The target is a fimbrial protein from Stenotrophomonas.

Target sequence: MELIHMNKTLIALSAALSLGLAASANAADANIEFKGVINDATCSISVGTGTDTTVNLRTITANNANGTNESTRSTNFQLKLGAIGSTCPTSGVEITFLPAAHKGGKLTNTAVDGAENALLAITHNGKVLNLETDTLDDAGDNSGKYTIDLTARYEKDGADIEAGDFSAVLPIVVAYN

Starting binder sequence: SRELQRRIRRFLRDHPNYDLMIIYLAGPDGDDGEEDERLRREAEERMERVMERMEEIEREREERRR

All structures and effects on binding described here are computer predictions, not laboratory measurements.

Problem: The binder's loop residue Asp31 has no lasting contact with the target. What does D31L do?

Solution: Predicted binding is essentially unchanged. Leu31 reaches the target's Thr54, but this contact apparently adds little. The starting design remains the baseline.

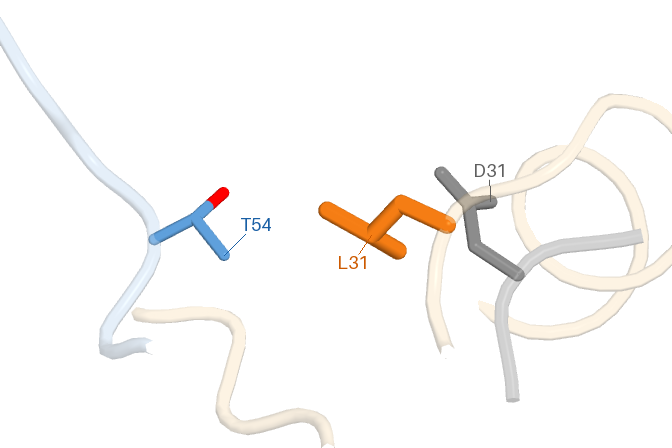
D31L near the target's Thr54, with the old side chain gray, the new one orange and target residues blue. Dashes in these pictures mark polar contacts in a single prediction; only those that persist from model to model count as bonds in the text.

Problem: The binder's Leu12 rests against the target's Ile38, its Asp29 lies near the like-charged target Asp165, and its Arg38 contacts target residues Thr110 through Val112, hydrogen-bonding to the Thr110 backbone. How do L12A, D29E and R38K fare together?

Solution: Predicted affinity decreases sharply, and the binder cannot be placed reliably. Alanine offers less hydrophobic surface, glutamate keeps the negative charge and lysine has fewer hydrogen-bond donors than arginine, but no single edit can be blamed. All are dropped.

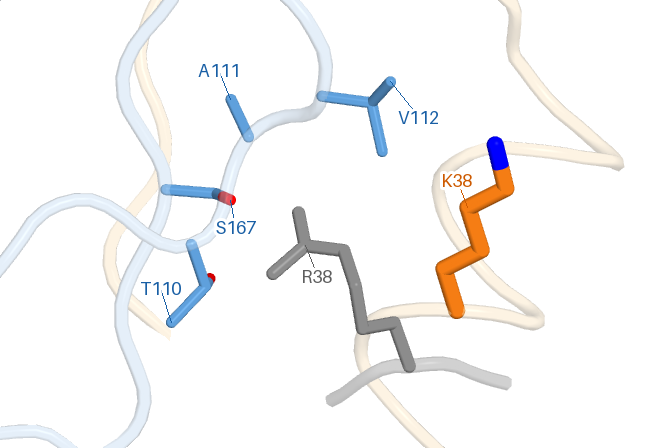
R38K with the target's Thr110, Ala111, Val112 and Ser167.

Problem: The binder's Arg9, in the first helix, touches the target's Asn39, while its Ala43, in the second, touches the target's Phe34. What follows from R9Q with A43M?

Solution: Predicted binding stays about level. Gln9 forms a backbone hydrogen bond with Asn39, and Met43 extends to the target's Ala100 and Val169. Contacts lost by the binder's Arg38 and Leu39 may offset these gains. The baseline stands.

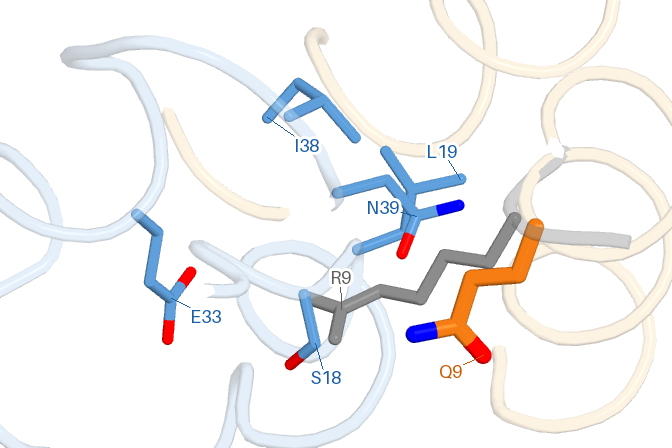
R9Q with the target's Glu33, Ile38 and Asn39.

Problem: Pro16, in the loop before the binder's strand, makes a backbone hydrogen bond with the target's Thr42. What is the effect of P16H?

Solution: The predicted effect is negative. His16 only grazes Thr42, the binder shifts, and its Arg38 and Leu39 lose contacts. Proline's rigid ring may help position the loop, and it stays.

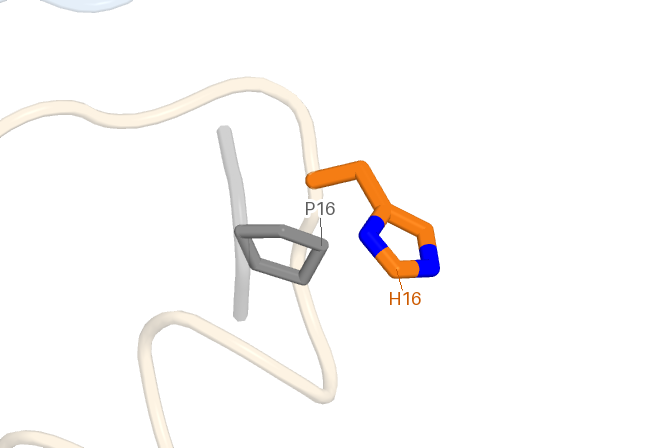
Close-up of P16H, with no target residue near enough to draw.

Problem: Ile23, on the binder's strand, sits against the target's Val47, Leu170 and Ile172. Does I23L matter?

Solution: Predicted binding is much the same. Leu23 trades Val47 for the target's Val55 and Phe77 and keeps the backbone pairing with Leu170. This hydrophobic site seems to accept either shape. The baseline keeps isoleucine.

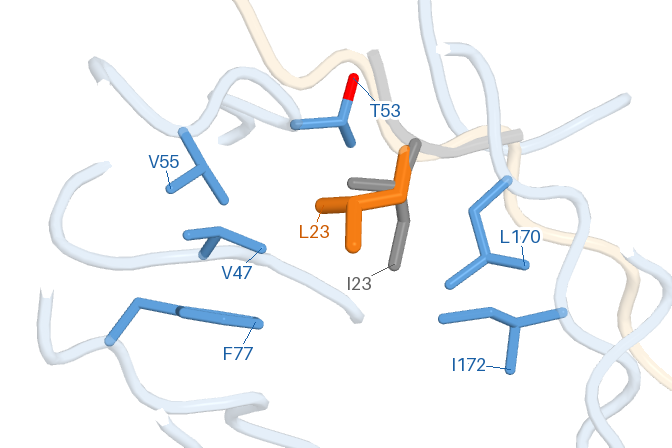
I23L among the target's Val47, Val55, Phe77, Leu170 and Ile172.

Problem: The binder's strand residue Asp19 hydrogen-bonds to the target's Thr42 and Tyr176 and lies against its Ala41 and Ile45. What if D19N accompanies I23L?

Solution: Predicted affinity increases, and both edits enter the baseline. The binder shifts, and Asn19 hydrogen-bonds to the target's Asn39 and Cys43 backbone, while Leu23 occupies the same hydrophobic site. Since I23L alone is neutral, D19N probably drives the gain, alone or in concert with it. A neutral amide is easier to bury than a carboxylate and can donate hydrogen bonds as well as accept them.

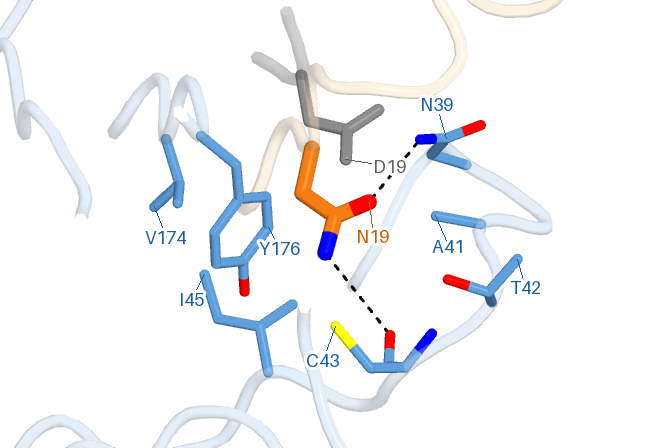
D19N with the target's Asn39, Thr42, Cys43 and Tyr176.

Problem: The binder's helical residues Arg2, Ala43 and Arg49 only brush the target's Ala25, Phe34 and Ala100, respectively. What comes of the aromatic edits R2F, A43Y and R49W?

Solution: Predicted binding is about unchanged. Tyr43 meets Phe34 and Trp49 meets the target's Leu98, while Phe2 finds no steady partner and the binder's Arg46 loses contacts. Extra bulk at these margins seems to bring no net benefit, and none is kept.

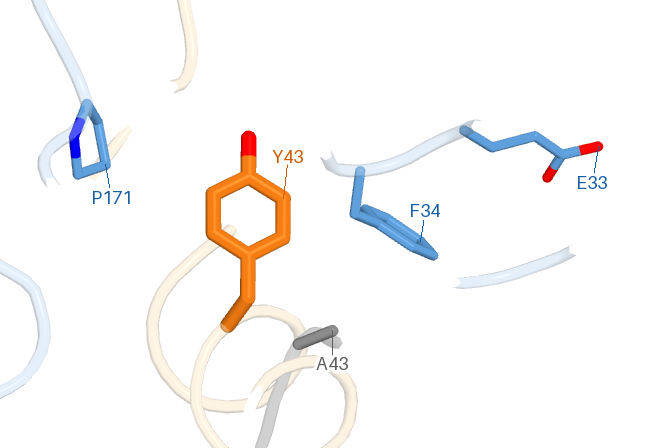
A43Y beside the target's Glu33, Phe34 and Pro171.

Problem: On the binder's strand, Leu20 touches the target's Ile38, and Leu25 touches its Val55, Leu57 and Leu120. Just beyond, the binder's Gly27 pairs with the backbone of target Phe166. How does a candidate with L20I, L25I and G27D compare?

Solution: It is a better predicted binder and becomes the baseline. The pose shifts, but both isoleucines keep the leucines' contacts. Asp27 adds a hydrogen bond to the Phe166 backbone, despite lying against the like-charged target Asp165. That bond may help, as may isoleucine's preference for strands, but the credit cannot be divided.

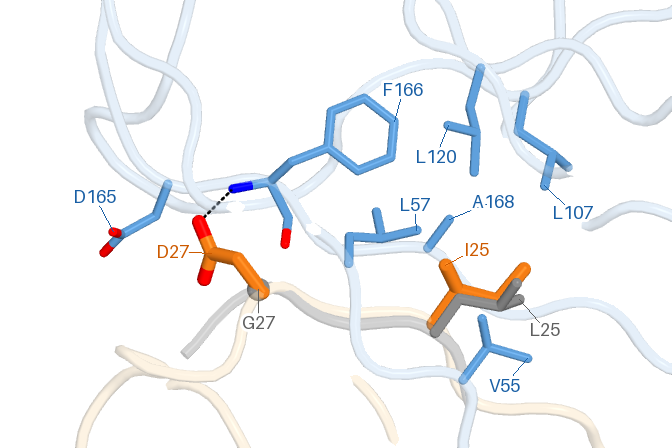
L25I and G27D with the target's Val55, Leu57, Leu120, Asp165 and Phe166.

Problem: Met21, in the middle of the binder's strand, contacts the target's Val37, Ile45, Ser46, Thr53 and Leu79. What happens with M21A?

Solution: Predicted binding is improved, and Ala21 joins the baseline. Its methyl group touches the target's Ile45 and Ile172, and the binder's Ile22 gains a backbone hydrogen bond with Thr53. Methionine may crowd this spot, whereas alanine lets the strand settle closer.

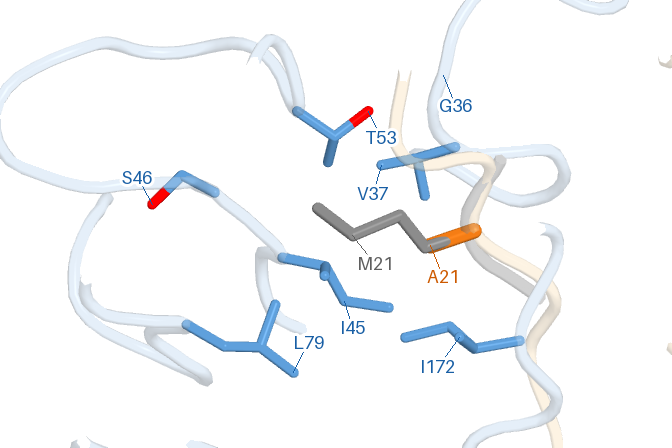
M21A with the target's Val37, Ile45, Thr53, Leu79 and Ile172.

Problem: The binder's Leu23 now lies against the target's Thr53 and Leu170. Its Arg2 skims the target's Asp29, and its Arg40 skims the target's Phe34 and Lys35. What do R2K, L23K and R40Y do?

Solution: The predicted effect is strongly negative, with no dependable bound structure. A charged lysine in the hydrophobic site at position 23 is the likeliest cause, though the other edits may contribute. The baseline is retained.

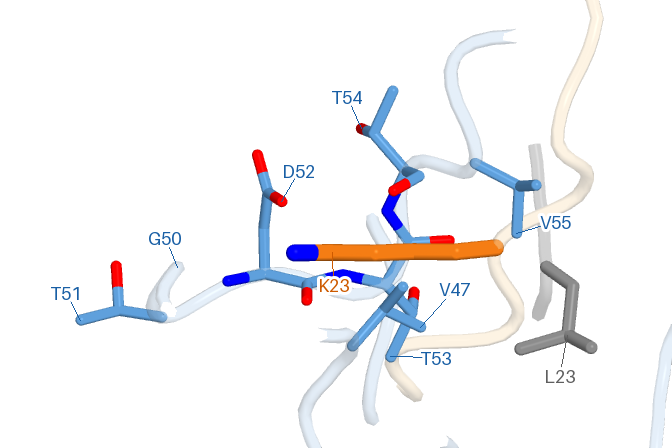
L23K, overlaid on the baseline's pose, near the target's Val47, Thr53 and Val55.

Problem: The binder's strand residue Ile22 touches the target's Phe34 and Gly36. How does I22V fare?

Solution: Predicted affinity hardly moves. Val22 loses that side-chain packing but preserves backbone hydrogen bonds with the target's Gly36 and Thr53, which suggests that they matter more here. The baseline keeps Ile22.

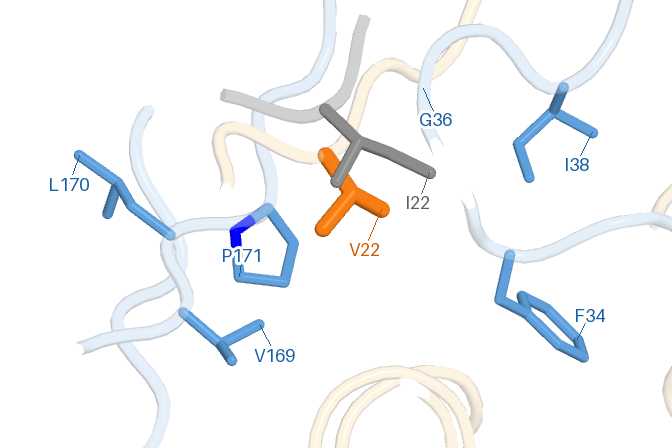
I22V with the target's Phe34, Gly36 and Pro171.

Problem: The binder's Ile25 contacts the target's Val55, Leu57 and Ala168. Its Arg61, late in the second helix, forms a salt bridge with the target's Glu94 and hydrogen bonds with target residues Ala175 through Asn177. What results from I25L with R61M?

Solution: This candidate is a much poorer predicted binder and is set aside. The pose shifts, and Met61 touches only the target's Ile11, giving up all of arginine's polar bonds. Leu25 keeps similar hydrophobic contacts and was present in earlier baselines, so suspicion falls mainly on R61M.

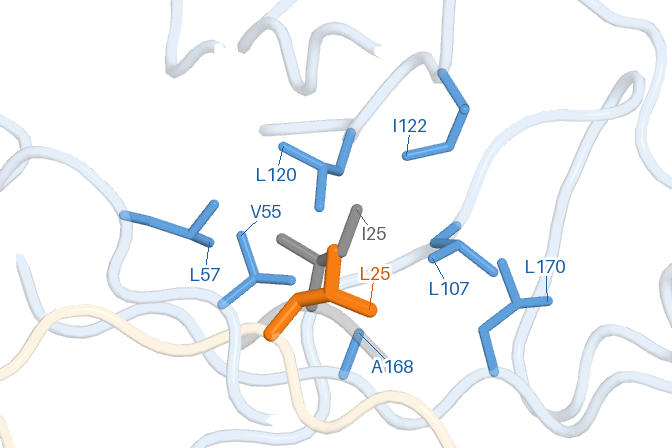
I25L among the target's Val55, Leu57, Leu120 and Ala168.

Problem: The binder's Leu23 contacts the target's Thr53 and Leu170, and its Ala43 lightly touches the target's Phe34 and Val169. What about L23R with A43P?

Solution: Predicted binding is greatly reduced, and no trustworthy complex emerges. Arginine, like lysine, brings charge to a hydrophobic site, while proline can break the second helix. Either could be responsible, and neither is kept.

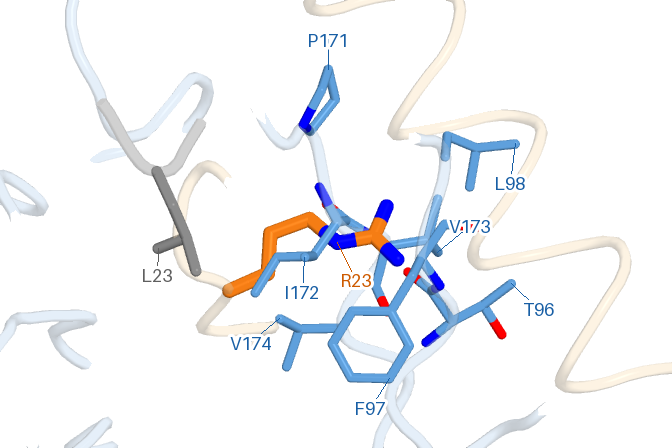
L23R, overlaid on the baseline's pose, with the target's Phe97, Pro171 and Ile172.

Problem: On the binder's second helix, Glu44 lies against the target's Phe34 and Ile57 against its Thr96. How do E44L and I57V change things?

Solution: Predicted affinity decreases steeply. Leu44 leaves Phe34 and only grazes the target's Leu19, while Val57 still meets Thr96. The binder's Glu42 and Arg46 also lose contacts, but these changes do not clearly explain so large a drop. The baseline holds.

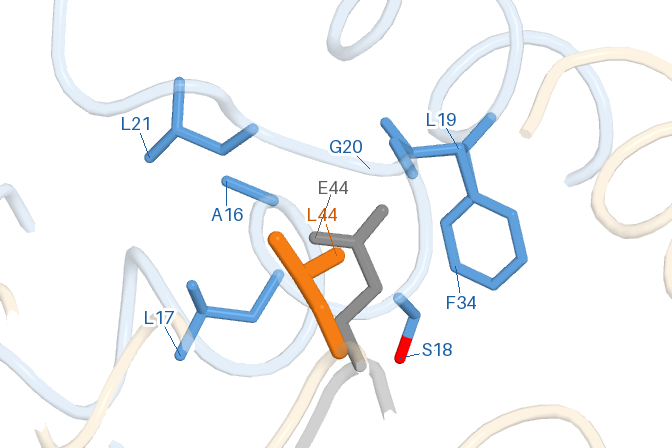
E44L with the target's Leu19 and Phe34.

Problem: The binder's Arg61 links the target's Glu94 with target residues Ala175 through Asn177. What does R61V do alone?

Solution: Predicted binding is severely reduced, so the baseline keeps arginine. Val61 has no steady target contact, and the binder shifts. Together with the candidate carrying R61M, this suggests that arginine's charge and hydrogen bonds anchor this end of the helix.

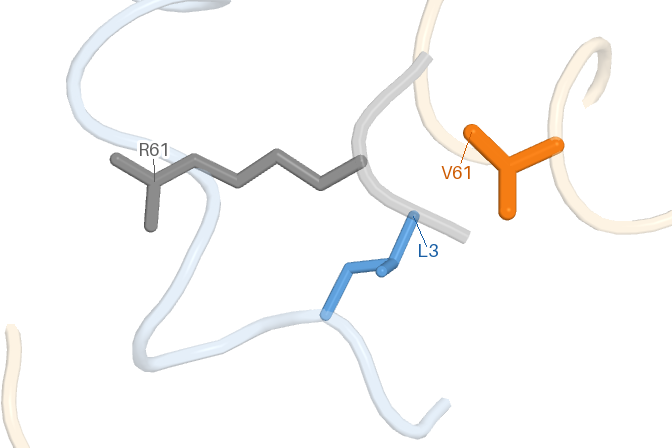
R61V, with the old binder overlaid on the new pose, near the target's Leu3.

The best design carries D19N, L20I, M21A, I23L, L25I and G27D. It is a far better predicted binder than the start, with a confidently modelled interface.

Final binder sequence: SRELQRRIRRFLRDHPNYNIAILYIADPDGDDGEEDERLRREAEERMERVMERMEEIEREREERRR

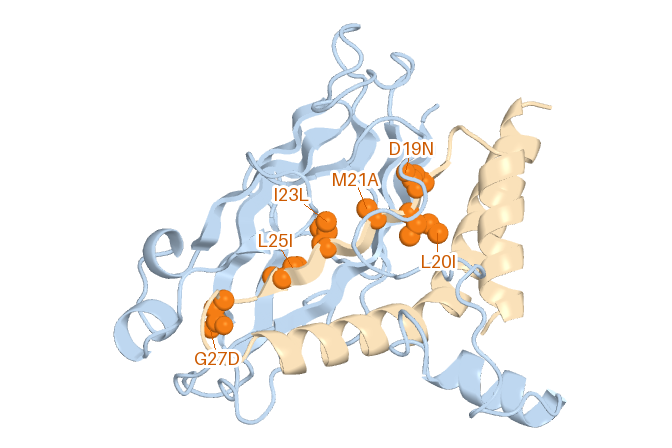
The final complex, with the target pale blue, the binder pale orange and the changed side chains as orange spheres.

The predictions favor a binder strand whose backbone pairs with the target's Phe166 through Tyr176 on one side, and with its Gly36, Ile38 and Thr53 through Leu57 on the other. Along that strand, they favor a neutral amide at position 19, a small side chain at 21, and branched hydrophobic residues at 20, 22, 23 and 25. Aspartate at 27 is part of a favorable combination. Outside the strand, they favor keeping the binder's Pro16 and especially its Arg61, which reaches the target's Glu94 and chain end.

The predictions argue against a hydrophobic replacement for Arg61 and, less certainly because the edits come in groups, against charge at binder position 23, proline at 43 and changing Glu44 and Ile57 together. Extra hydrophobic bulk at the interface's margins brings no predicted gain.